# Swapping side chains on a nanobody aimed at a YdhG-like protein

The target is a bacterial YdhG-like domain-containing protein.

Target sequence: MKNAPVSTIDQYIRQAPREVQAKLKEMRAIIKSALPPETTEKISYQMPTFFLRGNLVHFAAFKNHIGFYPTPTGVSAFEKELEKYETSKGAIQFPFGKPLPAALIKRIVKYRASENLNKK

Starting nanobody, numbered sequentially along the chain: QVQLVESGGGLVQAGGSLRLSCAASGSTSNILFMGWYRQAPGKQRDFLAVITFDGSTNYADSVKGRFTISRDNAKNTAYLQMNSLKVEDTAVYYCAARLDMDTDDDYWGQGTQVTVSS

In silico complex, binder last:
């Protein structure tokens, strides 16, 4: 990241190292496919963010992984399925060297969407 | 409910250093992200740095290598160490925080002025 500040997910991905852009596009597509059409995209803390009645999930590229931030409940609800990944409170690491677990990501995102939609 | 209070701003000569602090109070147990932004007169608020819950950091290119973000979980405080300050770094510096999934909107401090003289 050596250019002007980004304001869209497209810009974020375009400014990422070339070798990780495809996986970032894949991550964005997986998340988007699990969400209703009224979901919006934005940048928060210089990270791709999806918004549905509140902030839903964030993701970002780091040196060796994509960081995925579905909040603590999005992590704890899937603790068993996440045993093989590096996790912490509210965070999951998806190494660049391995395929993204698309089905698991979709389930986490749908869980988070249900939480936000049931708030009000 | 979270309140953020920045401190450590002031006047400093170019080439100097300042350390900003952002103390969070209230319902602070699950602050997911903390970040620093700045706004110079007549300009948009610019992202500077973020520290995530898992300790990962990211920086704007304009400050990479000069600024360092850190956090002290016991005090619910984020820090911005600013080295090799330039006149262009003159701005109001804002702290921001994101809580867990049950959080409302992002929380912002009132800002602290940093003025770098040549």
């Amino acid at each position: 990241m050596k250019n002007a500040p980004v304001s869209t997910i497209d810009q974020y991905i375009r400014q990422a190292p070339r070798e990780v852009q495809a996986k970032l596009k894949e991550m964005r597509a997986i998340i988007k496919s699990a969400l209703p059409p009224e979901t919006t995209e934005k940048i928060s803390y210089q990270m791709p963010t999806f918004f549905l009645r509140g902030n839903l999930v964030h993701f970002a590229a780091f040196k060796n992984h994509i960081g995925f931030y579905p909040t603590p409940t999005g992590v704890s609800a899937f603790e068993k399925e996440l045993e093989k990944y590096e996790t912490s409170k509210g965070a999951i690491q998806f190494p660049f060297g391995k395929p993204l677990p698309a089905a698991l990501i979709k389930r986490i995102v749908k869980y988070r969407a249900s939480e936000n939609l049931n708030k009000k | 409910q979270v309140q953020l209070v920045e401190s450590g701003g002031g006047l400093v000569q170019a080439g100097g250093s300042l350390r900003l602090s952002c103390a969070a109070s209230g319902s602070t147990s699950n602050i997911l992200f903390m970040g620093w932004y700045r706004q110079a007169p007549g300009k948009q608020r610019d992202f500077l740095a973020v520290i995530t819950f898992d300790g990962s950091t990211n920086y704007a290119d304009s400050v990479k290598g000069r600024f360092t973000i850190s956090r002290d979980n016991a005090k619910n405080t984020a820090y911005l160490q600013m080295n090799s300050l330039k006149v262009e770094d003159t701005a109001v510096y804002y702290c921001a925080a994101r809580l867990d999934m049950d959080t409302d909107d992002d929380y912002w401090g009132q800002g602290t002025q940093v003025t770098v003289s040549s």

Every structure and binding outcome here is a computed prediction, not a measurement.

## The loops facing the target's Tyr45 and Lys89

Problem: Binder Phe33 rests against target Tyr45, Met47, His58 and Tyr69. Binder Arg98 lies on target Tyr45 and hydrogen-bonds to it, Ser44 and Asn55. Is Phe33Gln + Arg98His bad news for predicted binding?

Solution: Yes, it is, and the starting design remains the current lead. No reliable pose emerges. Losing a ring that fits among several target side chains may be costly, but either swap could be responsible.

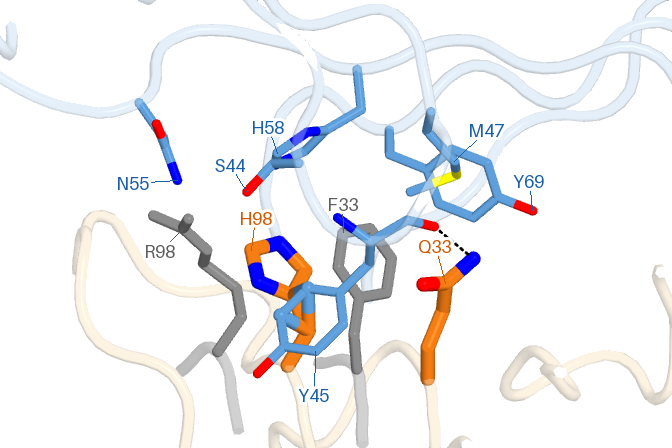
Phe33Gln + Arg98His near target Tyr45, Met47, His58 and Tyr69, with old side chains gray, new ones orange and target residues blue. Only one of the repeated predictions is pictured each time, with dashes for its possible hydrogen bonds; the text counts only contacts that most of the models share.

Problem: Binder Phe53 leans on target Lys89. Is the Phe53Trp candidate expected to keep, gain or lose binding?

Solution: It is likely to keep it, and the current lead stays. Tryptophan leans on the same lysine, so the larger ring seems to add nothing useful.

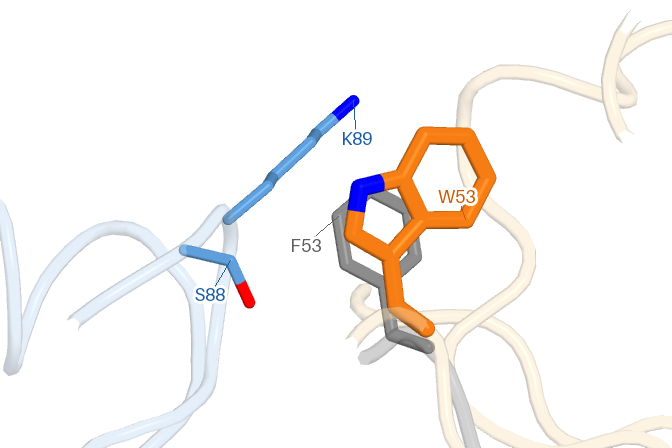
Phe53Trp beside target Ser88 and Lys89.

Problem: Binder Met101 sits against target Thr71. Would Met101Gln bind any differently from the current lead?

Solution: Yes, it is predicted to bind more strongly, and it becomes the current lead. Gln101 only grazes target Thr71, Thr73, Arg112, Glu115 and Lys119, while binder Arg98 gains a hydrogen bond to target His58. An amide probably suits these polar surroundings better than greasy methionine.

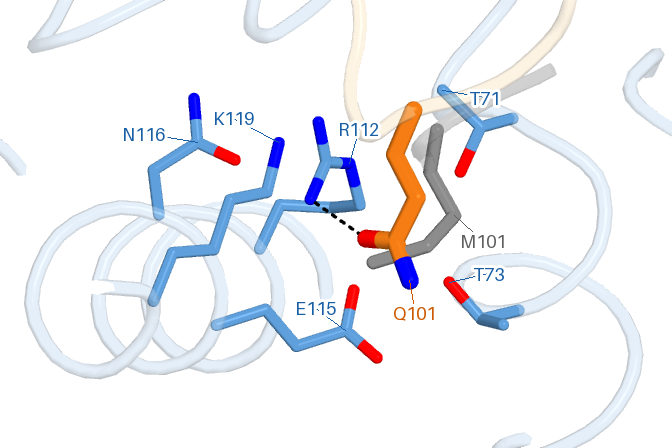
Met101Gln near target Thr71, Thr73, Arg112, Glu115 and Lys119.

Problem: Binder Phe53 now touches target Ser88 and Lys89, and binder Asp106 contacts and hydrogen-bonds to target Tyr45. Does modelled binding survive Phe53Leu + Asp106Ala intact?

Solution: No, it weakens sharply, and the pair is dropped. The nanobody cannot be placed with confidence. Alanine cannot supply aspartate's hydrogen bond, a plausible cause, though the leucine may also contribute.

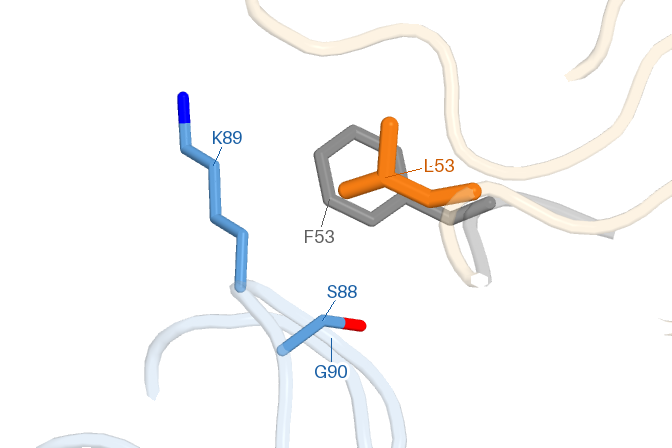
Phe53Leu beside target Ser88, Lys89 and Gly90.

Problem: Binder Phe53 meets target Ser88 and Lys89, binder Asp54 touches target Ala91 and hydrogen-bonds to Gln93, and binder Asp100 rests on target Pro72. How does Phe53Lys + Asp54Ala + Asp100Glu stack up against the current lead?

Solution: Far behind it on predicted binding. Glu100 keeps target Pro72 and reaches Lys89 and the Gly90 backbone, but Lys53 finds no lasting partner and Ala54 only brushes target Gln93. Binder Ser29 and Thr52 lose their holds on target Lys89 and Tyr69, respectively. Removing a negative charge and adding a positive one near target Lys89 may be the trouble.

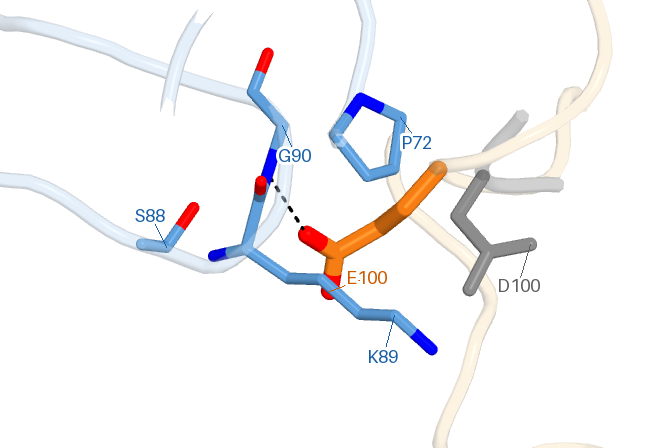
Asp100Glu near target Pro72, Lys89 and Gly90, with the old binder laid onto the new pose.

## CDR2 and the target's strands

Problem: Binder Ser56 touches target Phe62. True or false: Ser56Asn changes predicted binding very little.

Solution: False; it improves, making this candidate the current lead. Asn56 keeps target Phe62 and adds a hydrogen bond to His65, although binder Asp54 loses its bond to target Gln93. The slightly longer amide appears to reach a partner that serine cannot.

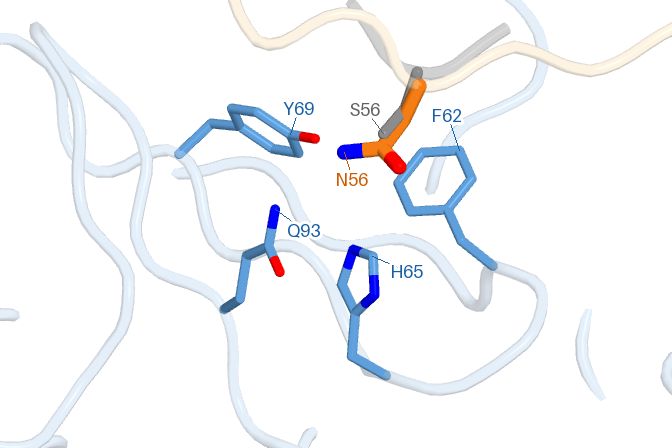
Ser56Asn beside target Phe62 and His65.

Problem: Binder Asn56 lies against target Phe62 and hydrogen-bonds to His65. Is Asn56Tyr bad news for modelled binding?

Solution: Yes, it is, so asparagine stays. Tyrosine spreads across target Phe62, His65 and Gln93, trading the His65 hydrogen bond for one to Gln93. A compact, well-placed amide seems worth more here than broad contact.

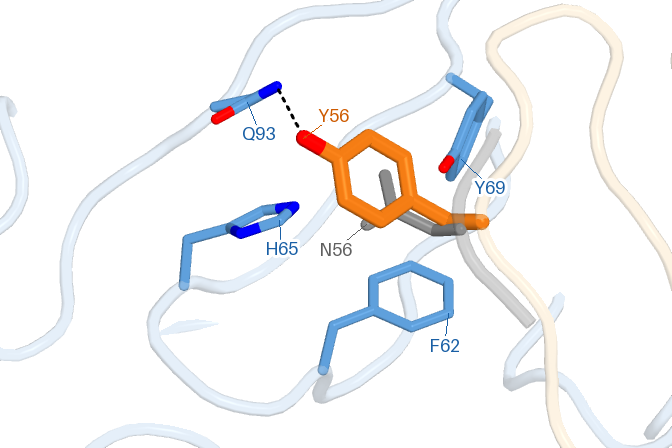
Asn56Tyr among target Phe62, His65 and Gln93.

Problem: Binder Phe53 now only skims target Ser88 and Lys89, and the backbone of binder Thr103 hydrogen-bonds to target Asn55. Should Phe53Gln + Thr103Asn keep, gain or lose binding?

Solution: It is predicted to gain, and both swaps enter the current lead. Gln53 hydrogen-bonds to target Ser88 and the Gly90 backbone, and binder Asp54 recovers target Gln93. Asn103 has no consistent contact. Glutamine may suit this polar loop better than a ring, but the swaps' effects cannot be separated.

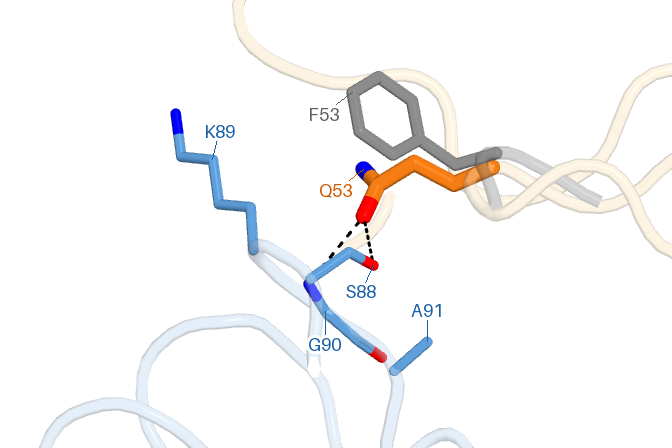
Phe53Gln beside target Ser88, Lys89 and Gly90.

## The surface around the target's Tyr69

Problem: Binder Asn30 touches target Lys89, and binder Phe33 nestles among target Tyr45, Met47, His58 and Tyr69. Would Asn30Asp + Phe33Tyr bind any differently from the current lead?

Solution: Yes, much more weakly in the prediction, which yields no trustworthy pose. The site around binder Phe33 may lack room for a hydroxyl, though the new charge at position 30 could also be at fault.

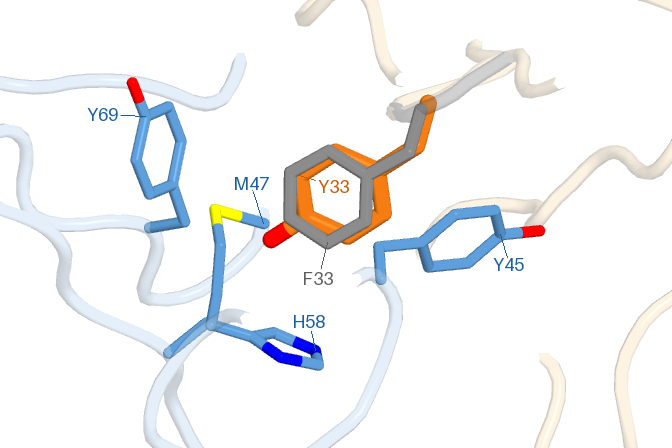
Phe33Tyr among target Tyr45, Met47, His58 and Tyr69.

Problem: Binder Gln53 hydrogen-bonds to target Ser88 and Gly90. Binder Asp54 bonds to target Tyr69 and Gln93 and touches Ala91, while binder Ala96 meets target Tyr45. Does predicted binding survive Gln53His + Asp54Met + Ala96Val intact?

Solution: No, it falls steeply. Val96 still meets target Tyr45, but His53 hardly reaches target Ser88. Met54 lies along target Glu86, Thr87, Ser88, Ala91 and Gln93 without hydrogen bonding. The added surface apparently cannot replace the lost polar contacts.

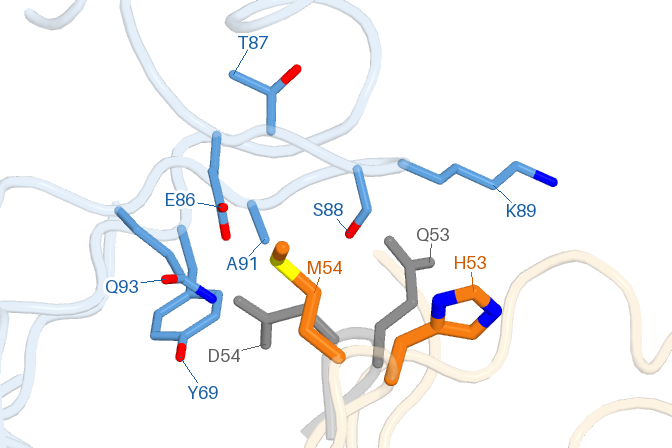
Gln53His + Asp54Met near target Tyr69, Ser88, Ala91 and Gln93.

Problem: Binder Asp54 hydrogen-bonds to target Tyr69 and Gln93, beside Ala91. How does Asp54Arg alone compare with the current lead?

Solution: Its predicted binding is far behind. Arginine forms a salt bridge with target Glu86 but gives up aspartate's contacts. Binder Asn30, Thr52 and Gln53 also lose holds on target Lys89, Tyr69 and Gly90, respectively. The long, positive side chain probably shifts the surrounding loops.

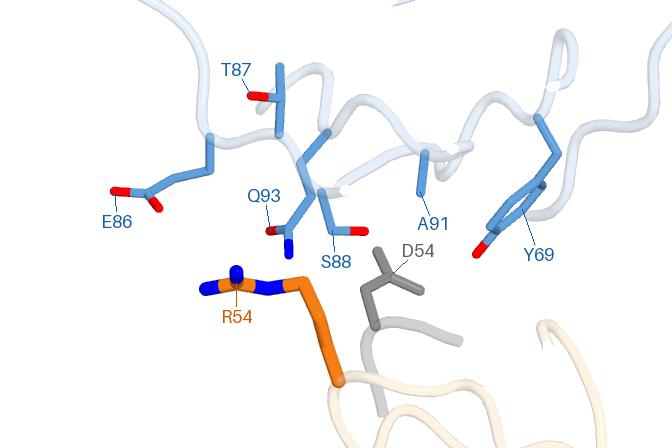
Asp54Arg near target Tyr69, Glu86 and Gln93.

Problem: Binder Asp54 has those same partners, target Tyr69, Ala91 and Gln93. True or false: Asp54Ile changes modelled binding very little.

Solution: False; it deteriorates badly, and aspartate stays. Isoleucine only grazes target Ser88 and Gln93, and binder Asn30 and Gln53 again lose their Lys89 and Gly90 contacts with the target. Since a neutral swap also fares poorly, this spot seems to want a short, acidic side chain.

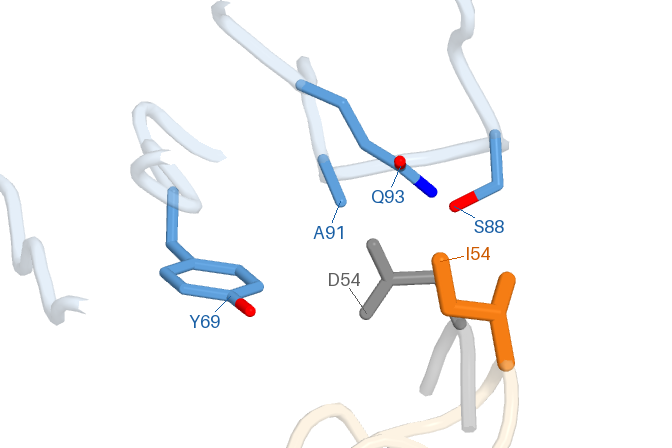
Asp54Ile near target Tyr69, Ser88, Ala91 and Gln93.

## The target's Tyr45 and its neighbors

Problem: Binder Arg98 lies on target Tyr45, bonds to it through the backbone, and hydrogen-bonds to Ser44 and His58. Binder Asn103 has no regular partner. Is Arg98Gln + Asn103Thr bad news for predicted binding?

Solution: Yes, and neither swap is kept. Gln98 holds target Tyr45 but loses Ser44 and His58, while Thr103 skims target Asn55. Glutamine may give up arginine's bonds without offering anything in return, though the reversal at position 103 could matter too.

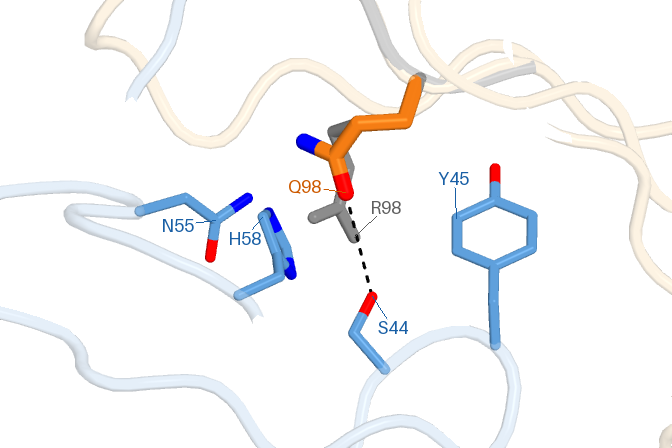
Arg98Gln near target Ser44, Tyr45 and His58.

Problem: Binder Val50 touches target Tyr45, and the backbone of binder Ala97 hydrogen-bonds to it. Is Val50Ile + Ala97Tyr expected to keep, gain or lose binding?

Solution: It is likely to lose binding, so the current lead stands. Ile50 additionally reaches target Met47, but Tyr97 loses the backbone bond, and binder Arg98 loses target His58. The extra bulk may push CDR3 out of position.

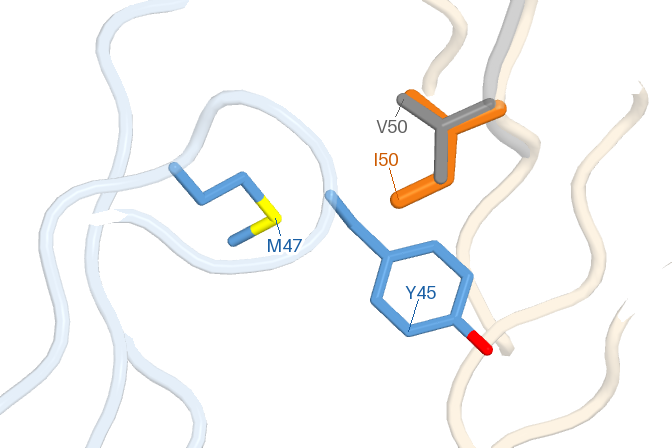
Val50Ile beside target Tyr45 and Met47.

Problem: Binder Asp54 hydrogen-bonds to target Tyr69 and Gln93, binder Asn56 engages target Phe62 and His65, and binder Asp102 forms a salt bridge with target Lys119. Would Asp54Tyr + Asn56Gln + Asp102Trp bind any differently?

Solution: Yes, it is predicted to bind far more weakly, with no dependable pose. Losing Asp54 could be enough, judging by the single swaps there, but all three changes disturb polar contacts.

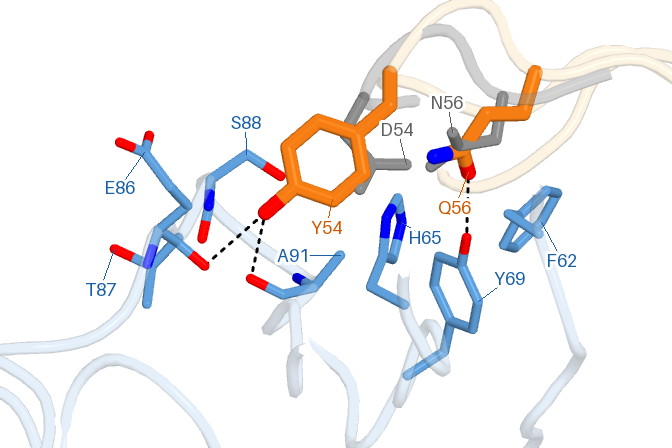
Asp54Tyr + Asn56Gln near target Phe62, His65, Tyr69 and Ala91.

Problem: Binder Gly35 makes only glancing contact with target Tyr45. Does computed binding survive Gly35His intact?

Solution: No, it drops sharply, and glycine stays. No convincing complex appears. Having no side chain, glycine probably leaves room for the target's tyrosine, which histidine would crowd.

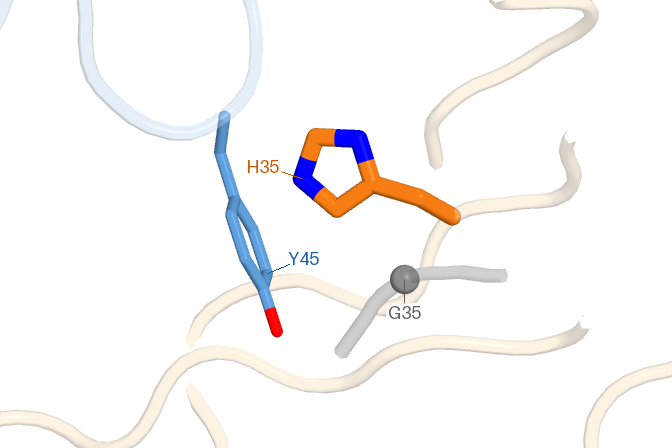
Gly35His beside target Tyr45.

Problem: Binder Asn30 touches target Lys89, binder Leu32 rests on target Tyr69, and binder Arg98 engages target Ser44, Tyr45 and His58. How does Asn30Ala + Leu32Gln + Arg98Leu stack up against the current lead?

Solution: Ahead of it on predicted binding, so all three swaps carry forward. Ala30 just brushes target Lys89. Gln32 keeps target Tyr69 and takes over from binder Gln53 in bonding to the target's Gly90 backbone, while binder Asp54 lets go of target Tyr69 and Ala91. Leu98 keeps the backbone bond and side-chain contact with target Tyr45. A nonpolar side chain against that ring may make up for arginine's lost bonds, but no swap can be credited alone.

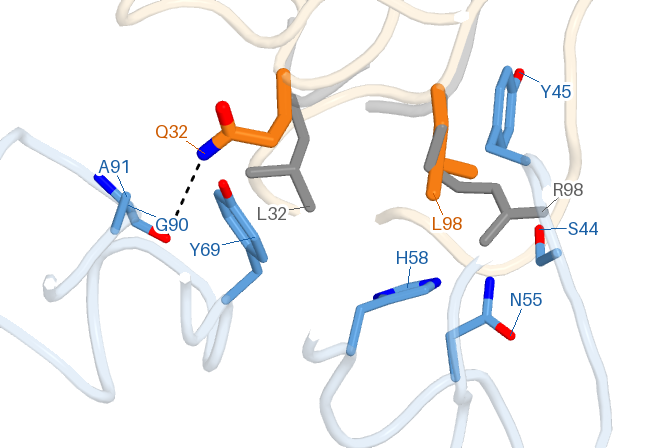
Leu32Gln + Arg98Leu near target Tyr45, Tyr69 and Gly90.

Problem: Binder Leu98 lies against target Tyr45 and bonds to it through the backbone. True or false: Leu98Asp changes predicted binding very little.

Solution: False; it deteriorates greatly, and leucine stays. Asp98 keeps target Tyr45 and adds a hydrogen bond to Asn55, but binder Gln32 loses target Tyr69 and Gly90, and binder Asn103 loses target Asn55. A short, charged group is probably costly to bury beside the ring, where leucine or arginine offers more hydrocarbon.

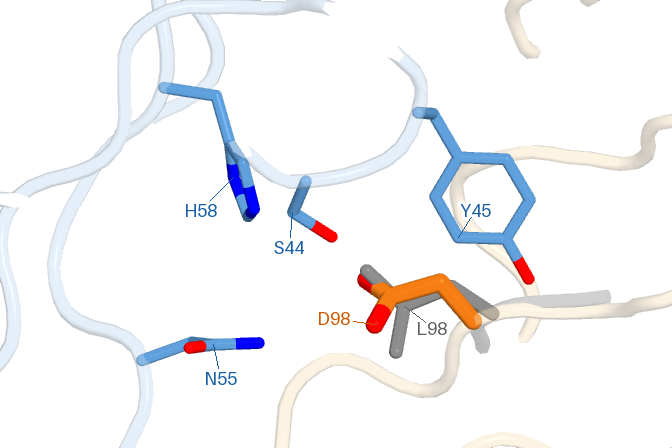
Leu98Asp near target Tyr45 and Asn55.

## The whole interface

The best design carries Asn30Ala + Leu32Gln + Phe53Gln + Ser56Asn + Arg98Leu + Met101Gln + Thr103Asn. It is predicted to bind far better than the starting nanobody, with a confidently modelled interface.

Final sequence: QVQLVESGGGLVQAGGSLRLSCAASGSTSAIQFMGWYRQAPGKQRDFLAVITQDGNTNYADSVKGRFTISRDNAKNTAYLQMNSLKVEDTAVYYCAALLDQDNDDDYWGQGTQVTVSS

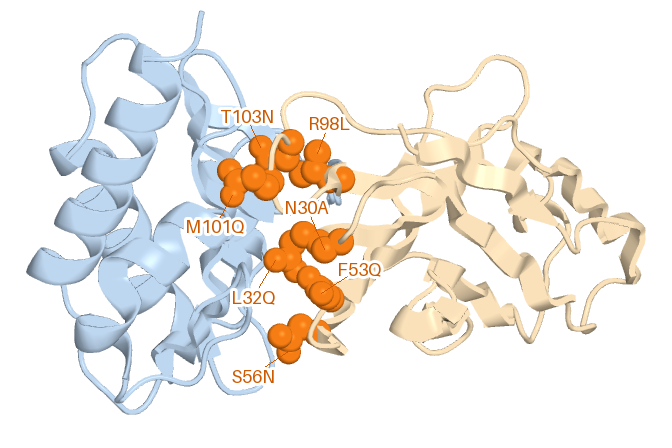
The final complex, with the target pale blue, the binder pale orange and side chains that differ from the start as orange spheres.

The predictions favor a binder that encloses target Tyr45. Binder Phe33, Tyr37, Phe47, Val50, Ala96 and Leu98 surround the ring, with hydrogen bonds from Asp106 and the backbone at positions 97 and 98. Position 35 appears to need glycine, and no candidate that replaces Phe33 or enlarges Ala96 or Ala97 comes out ahead.

Around that core, the predictions favor modestly sized polar side chains: binder Gln32 for target Tyr69 and Gly90, binder Asn56 for target Phe62 and His65, and binder Gln101, which in the final model hydrogen-bonds to target Thr73. Binder Asp54 is worth keeping, since every candidate replacing it falls far behind, though its shifting contacts do not fully explain why.

The predictions argue against bulk at binder position 35, positive or greasy side chains at 54, a large ring at 56 and aspartate at 98, even when the swap brings a new salt bridge or hydrogen bond.